# Recognition of a Salegentibacter plasmid stabilization protein by a nanobody

The target, a plasmid stabilization protein from Salegentibacter: MAKDKPGAARKFKTDLLSEIRKISDYPYSFRPSIYFENENIREMIFKGYVIIFRIDSENKLILVFALLKHEDFPQ

The starting nanobody: QVQLVESGGGLVQAGGSLRLSCAASGFTFRSYVMYWYRQAPGKEREWVAAIIIEFDVTEYADSVKGRFTISRDNAKNTVYLQMNSLKPEDTAVYYCYVFVRRDYWGQGTQVTVSA

Co-folded model of the target and the binder:
Amino acid sequence: MAKDKPGAARKFKTDLLSEIRKISDYPYSFRPSIYFENENIREMIFKGYVIIFRIDSENKLILVFALLKHEDFPQ
Amino acid sequence: QVQLVESGGGLVQAGGSLRLSCAASGFTFRSYVMYWYRQAPGKEREWVAAIIIEFDVTEYADSVKGRFTISRDNAKNTVYLQMNSLKPEDTAVYYCYVFVRRDYWGQGTQVTVSA
Repeated sequence: MAKDKPGAARKFKTDLLSEIRKISDYPYSFRPSIYFENENIREMIFKGYVIIFRIDSENKLILVFALLKHEDFPQ
Repeated sequence: QVQLVESGGGLVQAGGSLRLSCAASGFTFRSYVMYWYRQAPGKEREWVAAIIIEFDVTEYADSVKGRFTISRDNAKNTVYLQMNSLKPEDTAVYYCYVFVRRDYWGQGTQVTVSA
């Protein structure tokens, strides 16, 4: 539909990025991923999606690498 | 098996433009975050841009913001890097990257920007 609401889409993206930035502050405060057996792979839930990231403390890096629909991986 | 194949590098004069492509296969393209990195001679590999494929959510290193645009084509499982207003300091090998249970890097494509 050519009459989509660009402001709503931009707000969603802004909110997503804002939540992702919280990861760098306290990465280990997020739960370990149920999809991996690795304490350095954590999850954040955002609006029906699971955002999965890896903590590389040796190189001081946090890598967001996947975003899965919550329904695709039921508990 | 995950495969990433970059293309589109070359020699260009300062102020010029290039578009890099990264054709991806072997994973669920839409579920991942893909990255462009670059490495200049004698320097460490540095992050350039990232895209959350599902939502077309993008981020850029400060040094390229406003000049480079990362995008994707879901039908072709391909990520692009449109590089405009190129400078000699953009000269590097450019790599696309994804983490799918482990690191996967493309072979790299050389970009050379002459004065």

The site on the target combines a strand running from Leu63 to Lys69 with the neighboring strand residues Ile41, Tyr49 and Arg54, the helical residues Phe12, Lys13, Leu16 and Leu17, and a loop bearing Tyr35 and Phe36. The nanobody pairs the backbone of CDR1, its first binding loop, with that strand, while CDR2 reaches the helix and CDR3 lies against Arg54 and Phe65.

All structures and binding effects here are computed, and none has been tested experimentally. Edits are always in the nanobody, whose numbering is sequential rather than an antibody scheme. Each design is compared with the parent sequence, the best found up to that point.

## 1. Positions 55, 56 and 99

The model suggests that changing phenylalanine 55 to tyrosine, aspartate 56 to isoleucine and phenylalanine 99 to aspartate greatly loosens binding. No reliable pose emerges. In the parent, Phe55 rests on the target's Phe12, Tyr49 and Leu67, and Phe99 on its Arg54, Leu63 and Phe65. Added polarity may suit these largely nonpolar patches poorly, though the edits cannot be separated.

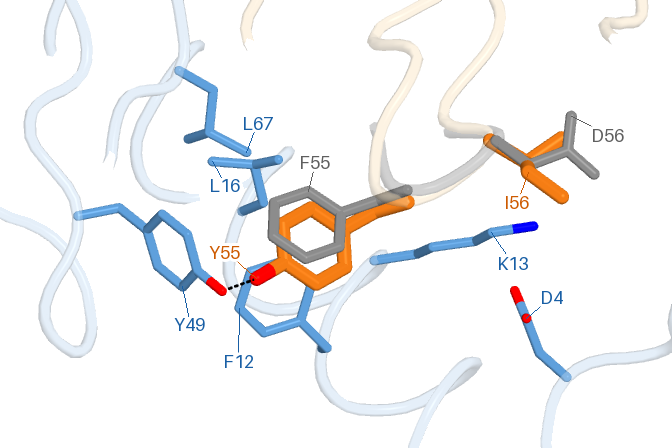
Phenylalanine 55 to tyrosine and aspartate 56 to isoleucine near target Phe12, Lys13, Tyr49 and Leu67, with old side chains gray, new ones orange and target residues blue. Here and below, any dashes link polar atoms that lie close in one sampled model; the text follows the consensus of the predictions, so the two can differ.

## 2. Position 31

With serine 31 changed to arginine, predicted binding appears essentially unaffected. This CDR1 residue keeps its backbone hydrogen bond to target Leu67, adds packing against Leu68 and Lys69, and forms a salt bridge with Asp72. The cost of ordering and desolvating a long, charged side chain may cancel the benefit.

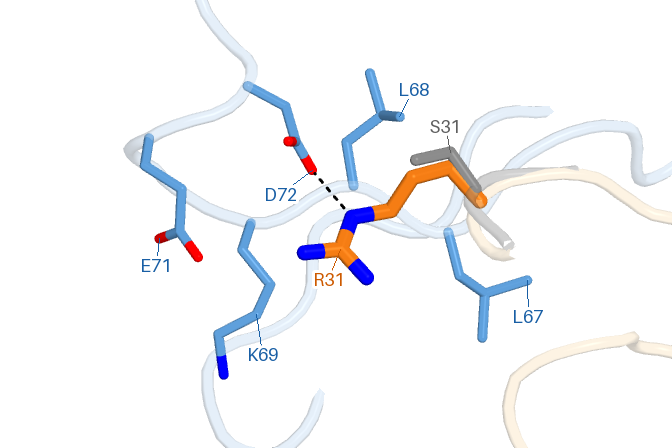
Serine 31 to arginine beside target Leu67, Leu68, Lys69 and Asp72.

## 3. Positions 56, 59 and 99

Here aspartate 56 to tryptophan, glutamate 59 to tyrosine and phenylalanine 99 to leucine sharply lower predicted binding. The complex cannot be placed with confidence. Tyrosine cannot reproduce the salt bridge from Glu59 to target Arg21, and a bulky ring replaces an aspartate that only grazed target Lys13. Either change could contribute.

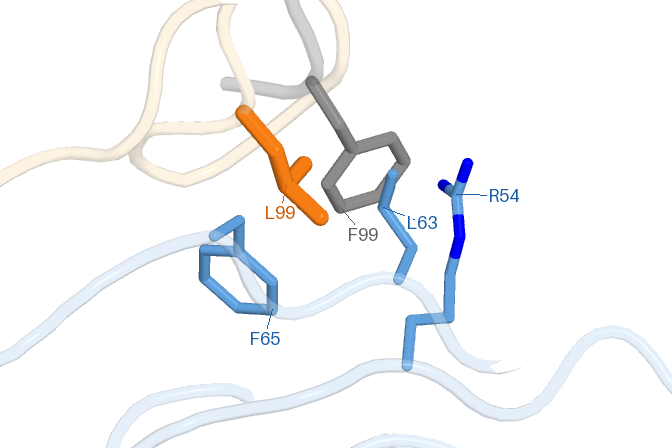
Phenylalanine 99 to leucine beside target Arg54, Leu63 and Phe65.

## 4. Positions 35, 55 and 99

With tyrosine 35 to serine, phenylalanine 55 to valine and phenylalanine 99 to leucine, the interaction is expected to stay about the same. Ser35 gives up the tyrosine's packing on target Leu63 and its hydrogen bond to the Val64 backbone. Val55 and Leu99 keep their predecessors' partners, and the nanobody's Glu54 settles against target Leu67. Aromatic rings thus seem dispensable at 55 and 99, and Leu99 alone is unlikely to explain design 3.

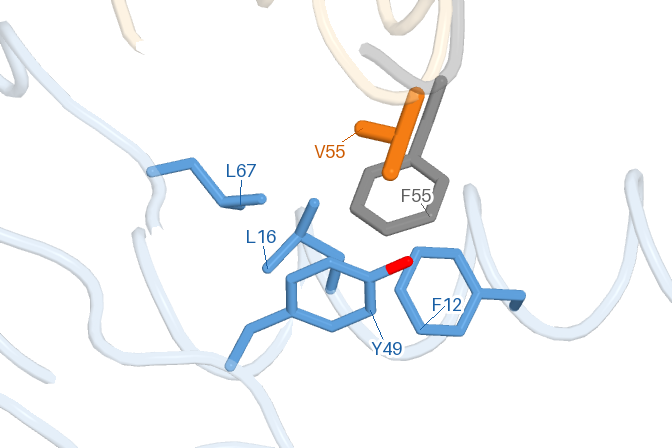
Phenylalanine 55 to valine among target Phe12, Leu16, Tyr49 and Leu67.

## 5. Positions 58 and 97

Threonine 58 to aspartate with tyrosine 97 to phenylalanine probably makes little difference to modeled binding. Neither residue at 58 holds a lasting contact. Phe97 still covers target Leu63 but lacks the hydroxyl that bonded to Arg54, while the nanobody's Phe99 picks up target Ile41. That hydrogen bond appears expendable.

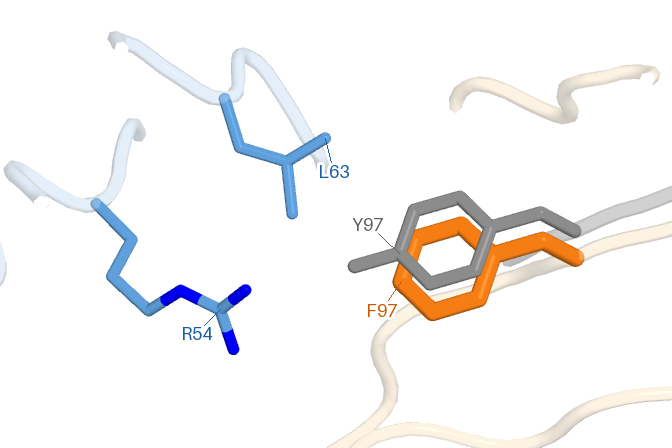
Tyrosine 97 to phenylalanine beside target Arg54 and Leu63.

## 6. Position 33

The model suggests that valine 33 to threonine loosens binding. The variant has no dependable pose. Val33 packs against target Val64 and Phe65 and makes a backbone hydrogen bond with Phe65. Threonine has nearly the same shape, so the likely cost is burying a hydroxyl where a methyl group lay against the strand.

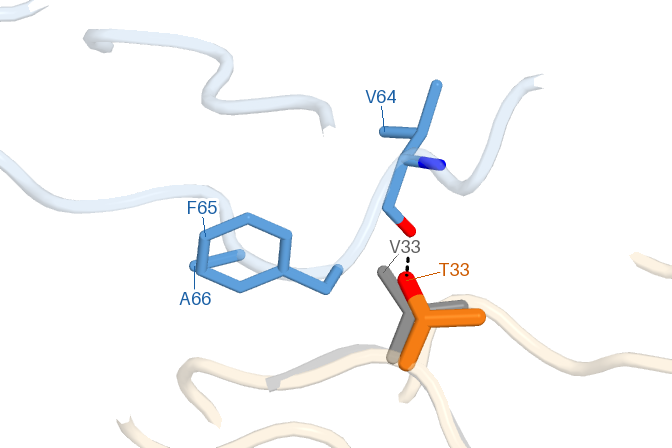
Valine 33 to threonine against target Val64, Phe65 and Ala66.

## 7. Positions 55, 99 and 101

With phenylalanine 55 to asparagine, phenylalanine 99 to tryptophan and arginine 101 to lysine, predicted binding appears greatly diminished. The arrangement of the complex becomes uncertain. Asparagine brings an amide to the nonpolar patch around target Leu67, tryptophan may crowd Leu63 and Phe65, and lysine lacks the flat guanidinium that arginine can offer Phe36. Their shares in the loss are unknown.

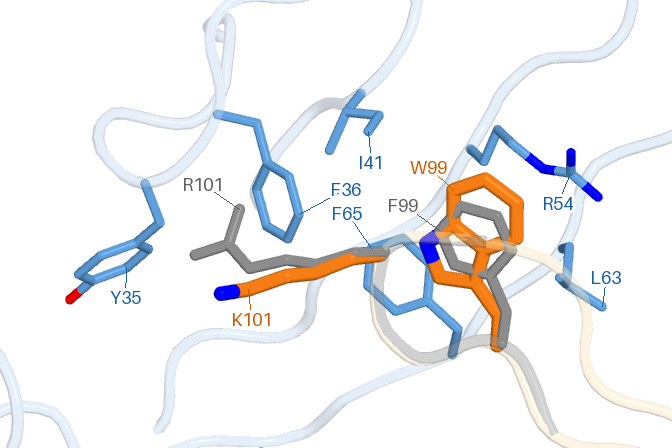
Phenylalanine 99 to tryptophan and arginine 101 to lysine, laid onto the parent's pose near target Phe36, Arg54, Leu63 and Phe65.

## 8. Positions 35 and 52

Here tyrosine 35 to phenylalanine and isoleucine 52 to valine lower predicted binding. Phe35 retains target Leu63 but loses the bond to Val64, and the shorter Val52 still touches Leu67. New contacts, from Phe99 to target Ile41 and from Arg101 to the target's Tyr35 backbone, do not compensate. Design 4 tolerates losing the same Val64 bond, so thinner packing at 52 may matter, but the contacts do not settle the cause.

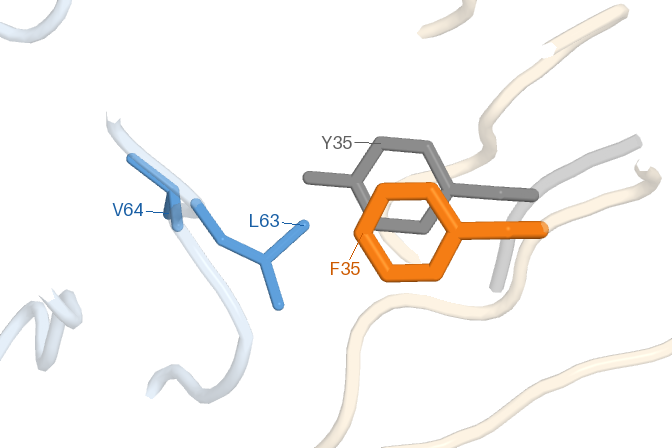
Tyrosine 35 to phenylalanine beside target Leu63 and Val64.

## 9. Positions 35, 97 and 99

With tyrosine 35 to alanine, tyrosine 97 to asparagine and phenylalanine 99 to valine, the interaction is expected to be strongly disfavored. No convincing pose is found. All three original rings touch target Leu63, and shrinking them together plausibly leaves it poorly covered.

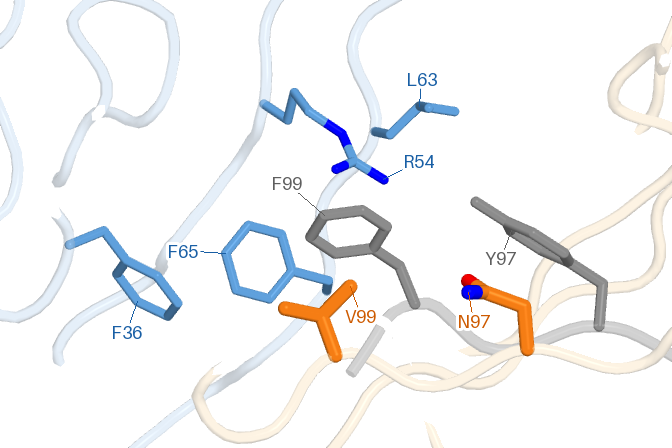
Phenylalanine 99 to valine and tyrosine 97 to asparagine near target Phe36, Arg54, Leu63 and Phe65.

## 10. Positions 31 and 54

Serine 31 to tyrosine with glutamate 54 to isoleucine probably leaves modeled binding much as it is. Tyr31 preserves the backbone bond to target Leu67 and spreads over Leu68, Asp72 and Pro74. Ile54 only brushes target Tyr49 and Leu67, where glutamate brushed Tyr49. As in design 2, a longer reach from position 31 brings no evident reward.

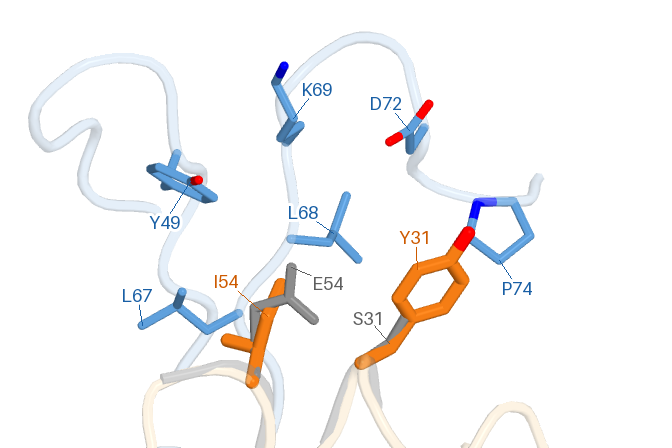
Serine 31 to tyrosine and glutamate 54 to isoleucine near target Tyr49, Leu67, Leu68, Asp72 and Pro74.

## 11. Positions 52 and 97

The model suggests that isoleucine 52 to lysine with tyrosine 97 to phenylalanine greatly loosens binding. The nanobody finds no well-defined placement. Since design 5 tolerates Phe97, suspicion falls on the lysine, which introduces a charge where Ile52 made hydrocarbon contact with target Leu67.

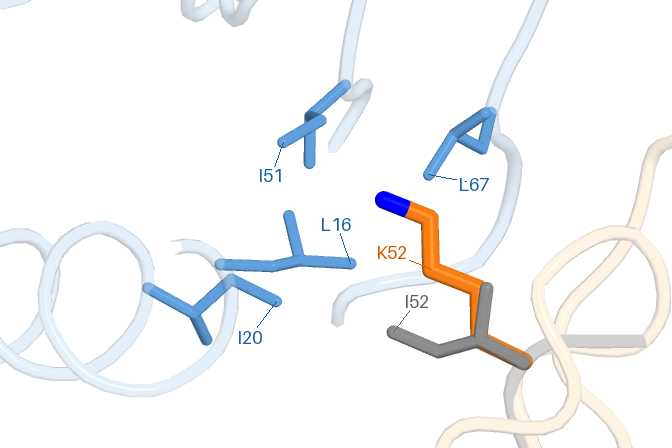
Isoleucine 52 to lysine, laid onto the parent's pose near target Leu16, Ile20, Ile51 and Leu67.

## 12. Position 55

With phenylalanine 55 changed to leucine, predicted binding appears enhanced. Leucine keeps the ring's partners, target Phe12, Tyr49 and Leu67, and the nanobody's Glu54 now packs on Leu67 too. A compact, branched side chain may fit this hydrophobic patch more comfortably than a flat ring. This design becomes the parent sequence.

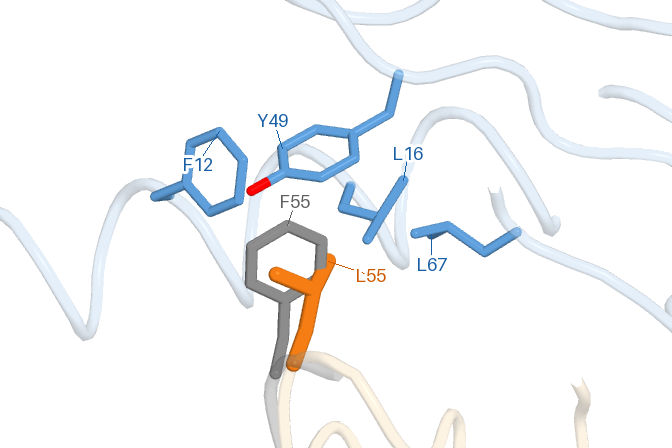
Phenylalanine 55 to leucine among target Phe12, Leu16, Tyr49 and Leu67.

## 13. Positions 31, 57 and 99

Here serine 31 to threonine, valine 57 to isoleucine and phenylalanine 99 to methionine raise predicted binding. Thr31 keeps the backbone bond to target Leu67 and adds Pro74. Ile57 stays on the helix at Lys13 and Leu17, and Met99 on Arg54, Leu63 and Phe65, although the nanobody's Leu55 slips off target Phe12. Extra carbon at 31 and 57 and a flexible chain at 99 may refine the fit, but no edit can be credited alone. All three enter the parent sequence.

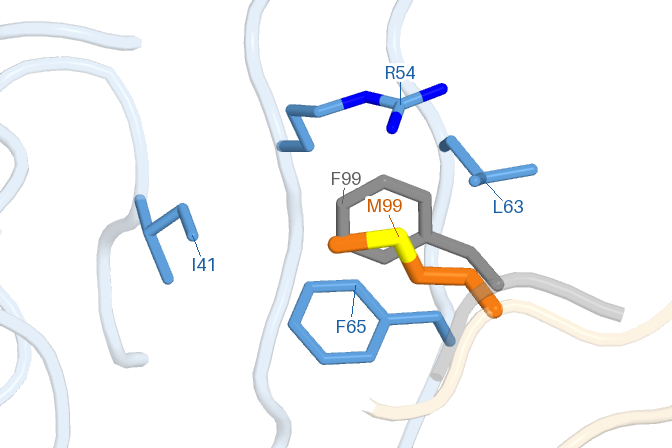
Phenylalanine 99 to methionine among target Ile41, Arg54, Leu63 and Phe65.

## 14. Positions 32 and 54

With tyrosine 32 to arginine and glutamate 54 to leucine, the interaction is expected to be favored. In the parent, Glu54 touches target Leu67 and forms a salt bridge with Lys69. Leucine trades that bridge for packing across Tyr49, Leu67 and Leu68. Arg32 merely skims target Phe65 and Ala66, whereas tyrosine rested on Ala66 and Pro74.

Elsewhere, Thr31 gains target Leu68, Val33 gains Ala66, and Thr58 makes a backbone hydrogen bond to Lys13. Broader nonpolar contact is a plausible explanation, though neither edit is tested alone. Both are carried forward.

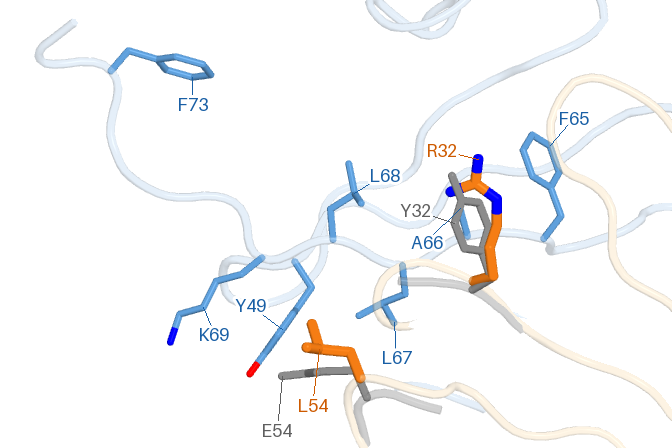
Glutamate 54 to leucine and tyrosine 32 to arginine near target Tyr49 and the strand from Phe65 to Lys69.

## 15. Positions 31 and 32

Threonine 31 to tyrosine with arginine 32 to tyrosine probably impairs modeled binding. Tyr31 keeps target Leu67 and Leu68 and adds packing and a hydrogen bond to the Asp72 backbone, while Tyr32 lies more fully on Phe65 and Ala66. These richer contacts do not explain the decline.

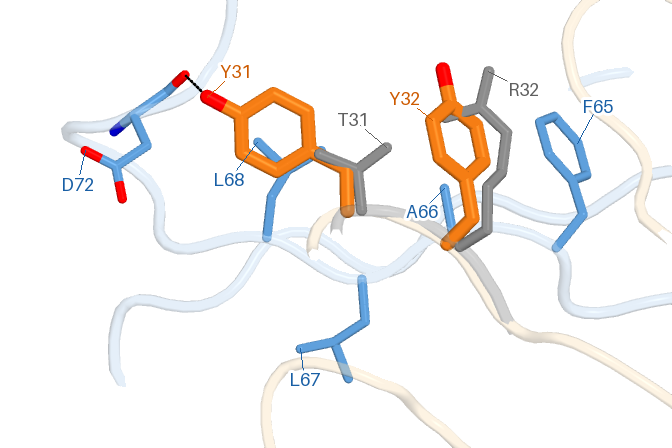
Threonine 31 to tyrosine and arginine 32 to tyrosine along target Phe65 to Leu68 and Asp72.

## 16. Positions 30 and 55

The model suggests that arginine 30 to serine with leucine 55 to valine scarcely changes binding. Either residue at 30 only grazes target Leu67. Val55 holds Tyr49 and Leu67 but loses Phe12, which Leu55 has regained in this parent. The nanobody's Ile57 takes up that contact and Arg32 settles on target Ala66, perhaps offsetting the loss.

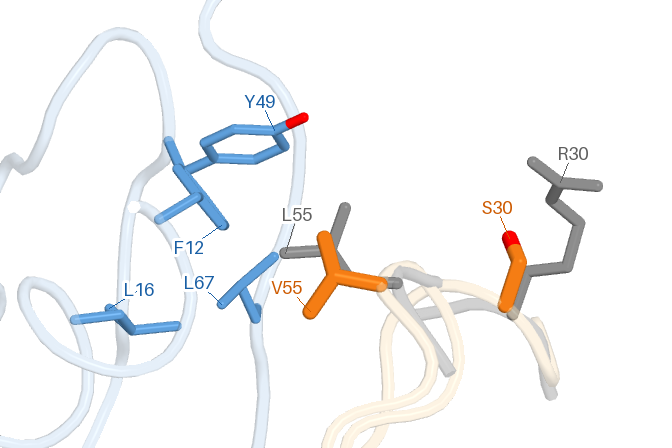
Leucine 55 to valine near target Phe12, Leu16, Tyr49 and Leu67.

## 17. Positions 35, 57 and 101

With tyrosine 35 to leucine, isoleucine 57 to glutamate and arginine 101 to isoleucine, predicted binding appears severely diminished. No trustworthy pose remains. The edits disturb contacts with target Leu63 and Val64, Lys13, and Phe36 at once. Glutamate might seem a natural partner for Lys13, but the surrounding helix face is hydrophobic and may accommodate it poorly.

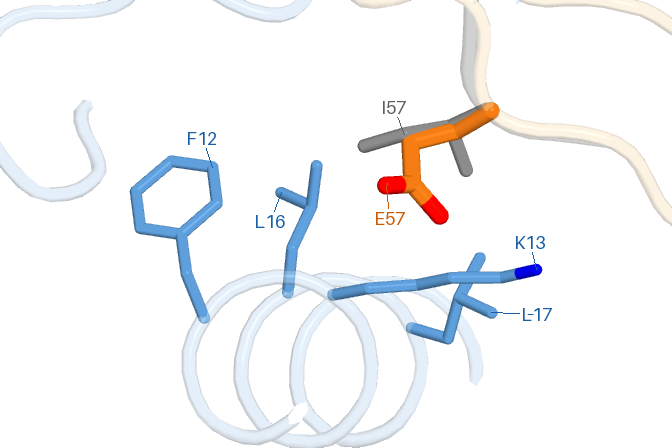
Isoleucine 57 to glutamate, laid onto the parent's pose near target Phe12, Lys13, Leu16 and Leu17.

## 18. Positions 32, 35 and 97

Here arginine 32 to glutamate, tyrosine 35 to tryptophan and tyrosine 97 to arginine sharply lower predicted binding. The model yields no secure arrangement. Both tyrosines lie on target Leu63, where tryptophan may be too bulky and arginine would bring positive charge near the target's Arg54. The effect of reversing the charge at 32 cannot be separated from these.

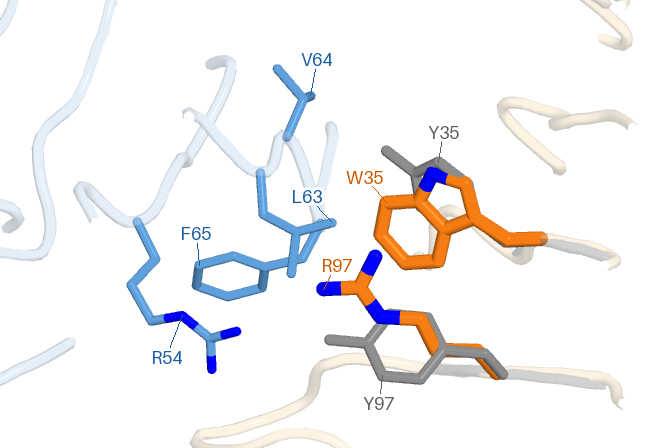
Tyrosine 35 to tryptophan and tyrosine 97 to arginine, laid onto the parent's pose near target Arg54, Leu63, Val64 and Phe65.

## The resulting nanobody

Design 14 is the best overall, with a confidently modeled interface and much stronger predicted binding than the start. It carries Thr31, Arg32, Leu54, Leu55, Ile57 and Met99.

Its sequence: QVQLVESGGGLVQAGGSLRLSCAASGFTFRTRVMYWYRQAPGKEREWVAAIIILLDITEYADSVKGRFTISRDNAKNTVYLQMNSLKPEDTAVYYCYVMVRRDYWGQGTQVTVSA

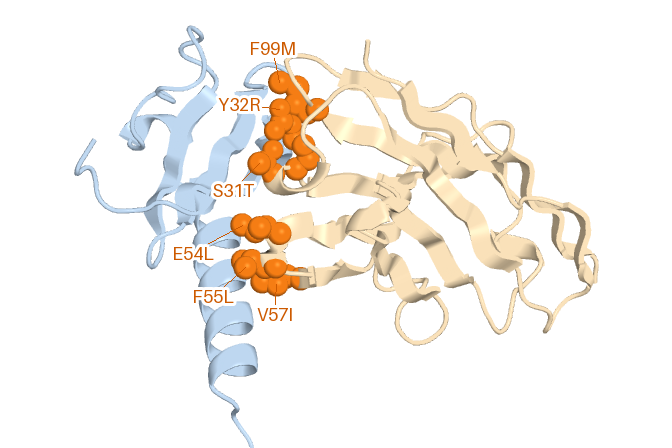
The whole final complex, with the target pale blue, the nanobody pale orange and side chains that differ from the start as orange spheres.

## What this target wants from a binder

The predictions favor backbone pairing with the target's strand, supported by closely fitted nonpolar side chains. Nanobody positions 31 and 33 supply the backbone bonds to target Leu67 and Phe65. Position 33 prefers valine to its polar look-alike, threonine, while a small residue suffices at 31.

In CDR2, the models favor aliphatic side chains: Ile52, Leu54 and Leu55 around target Leu67, with the leucines extending to Tyr49, and Ile57 against the helix. Leucine at 55 is the only gain traced to a single edit.

Target Leu63 is covered by the nanobody's Tyr35, Tyr97 and Met99. The tyrosines' hydrogen bonds seem less important than keeping part of this cover, and position 99 accepts several medium-sized or moderately large hydrophobes, namely methionine, leucine and phenylalanine. Arg101 rests on target Phe36 and Asp103 forms a salt bridge with target Arg54, though neither is tested alone.

The predictions discourage charge at 52, 57, 97 or 99, polar groups at 33 or 55, tryptophan at 35 or 99, and stripping all three rings from target Leu63, although most of these warnings come from combined edits. Extra contacts from position 31 toward target Asp72 bring no predicted gain.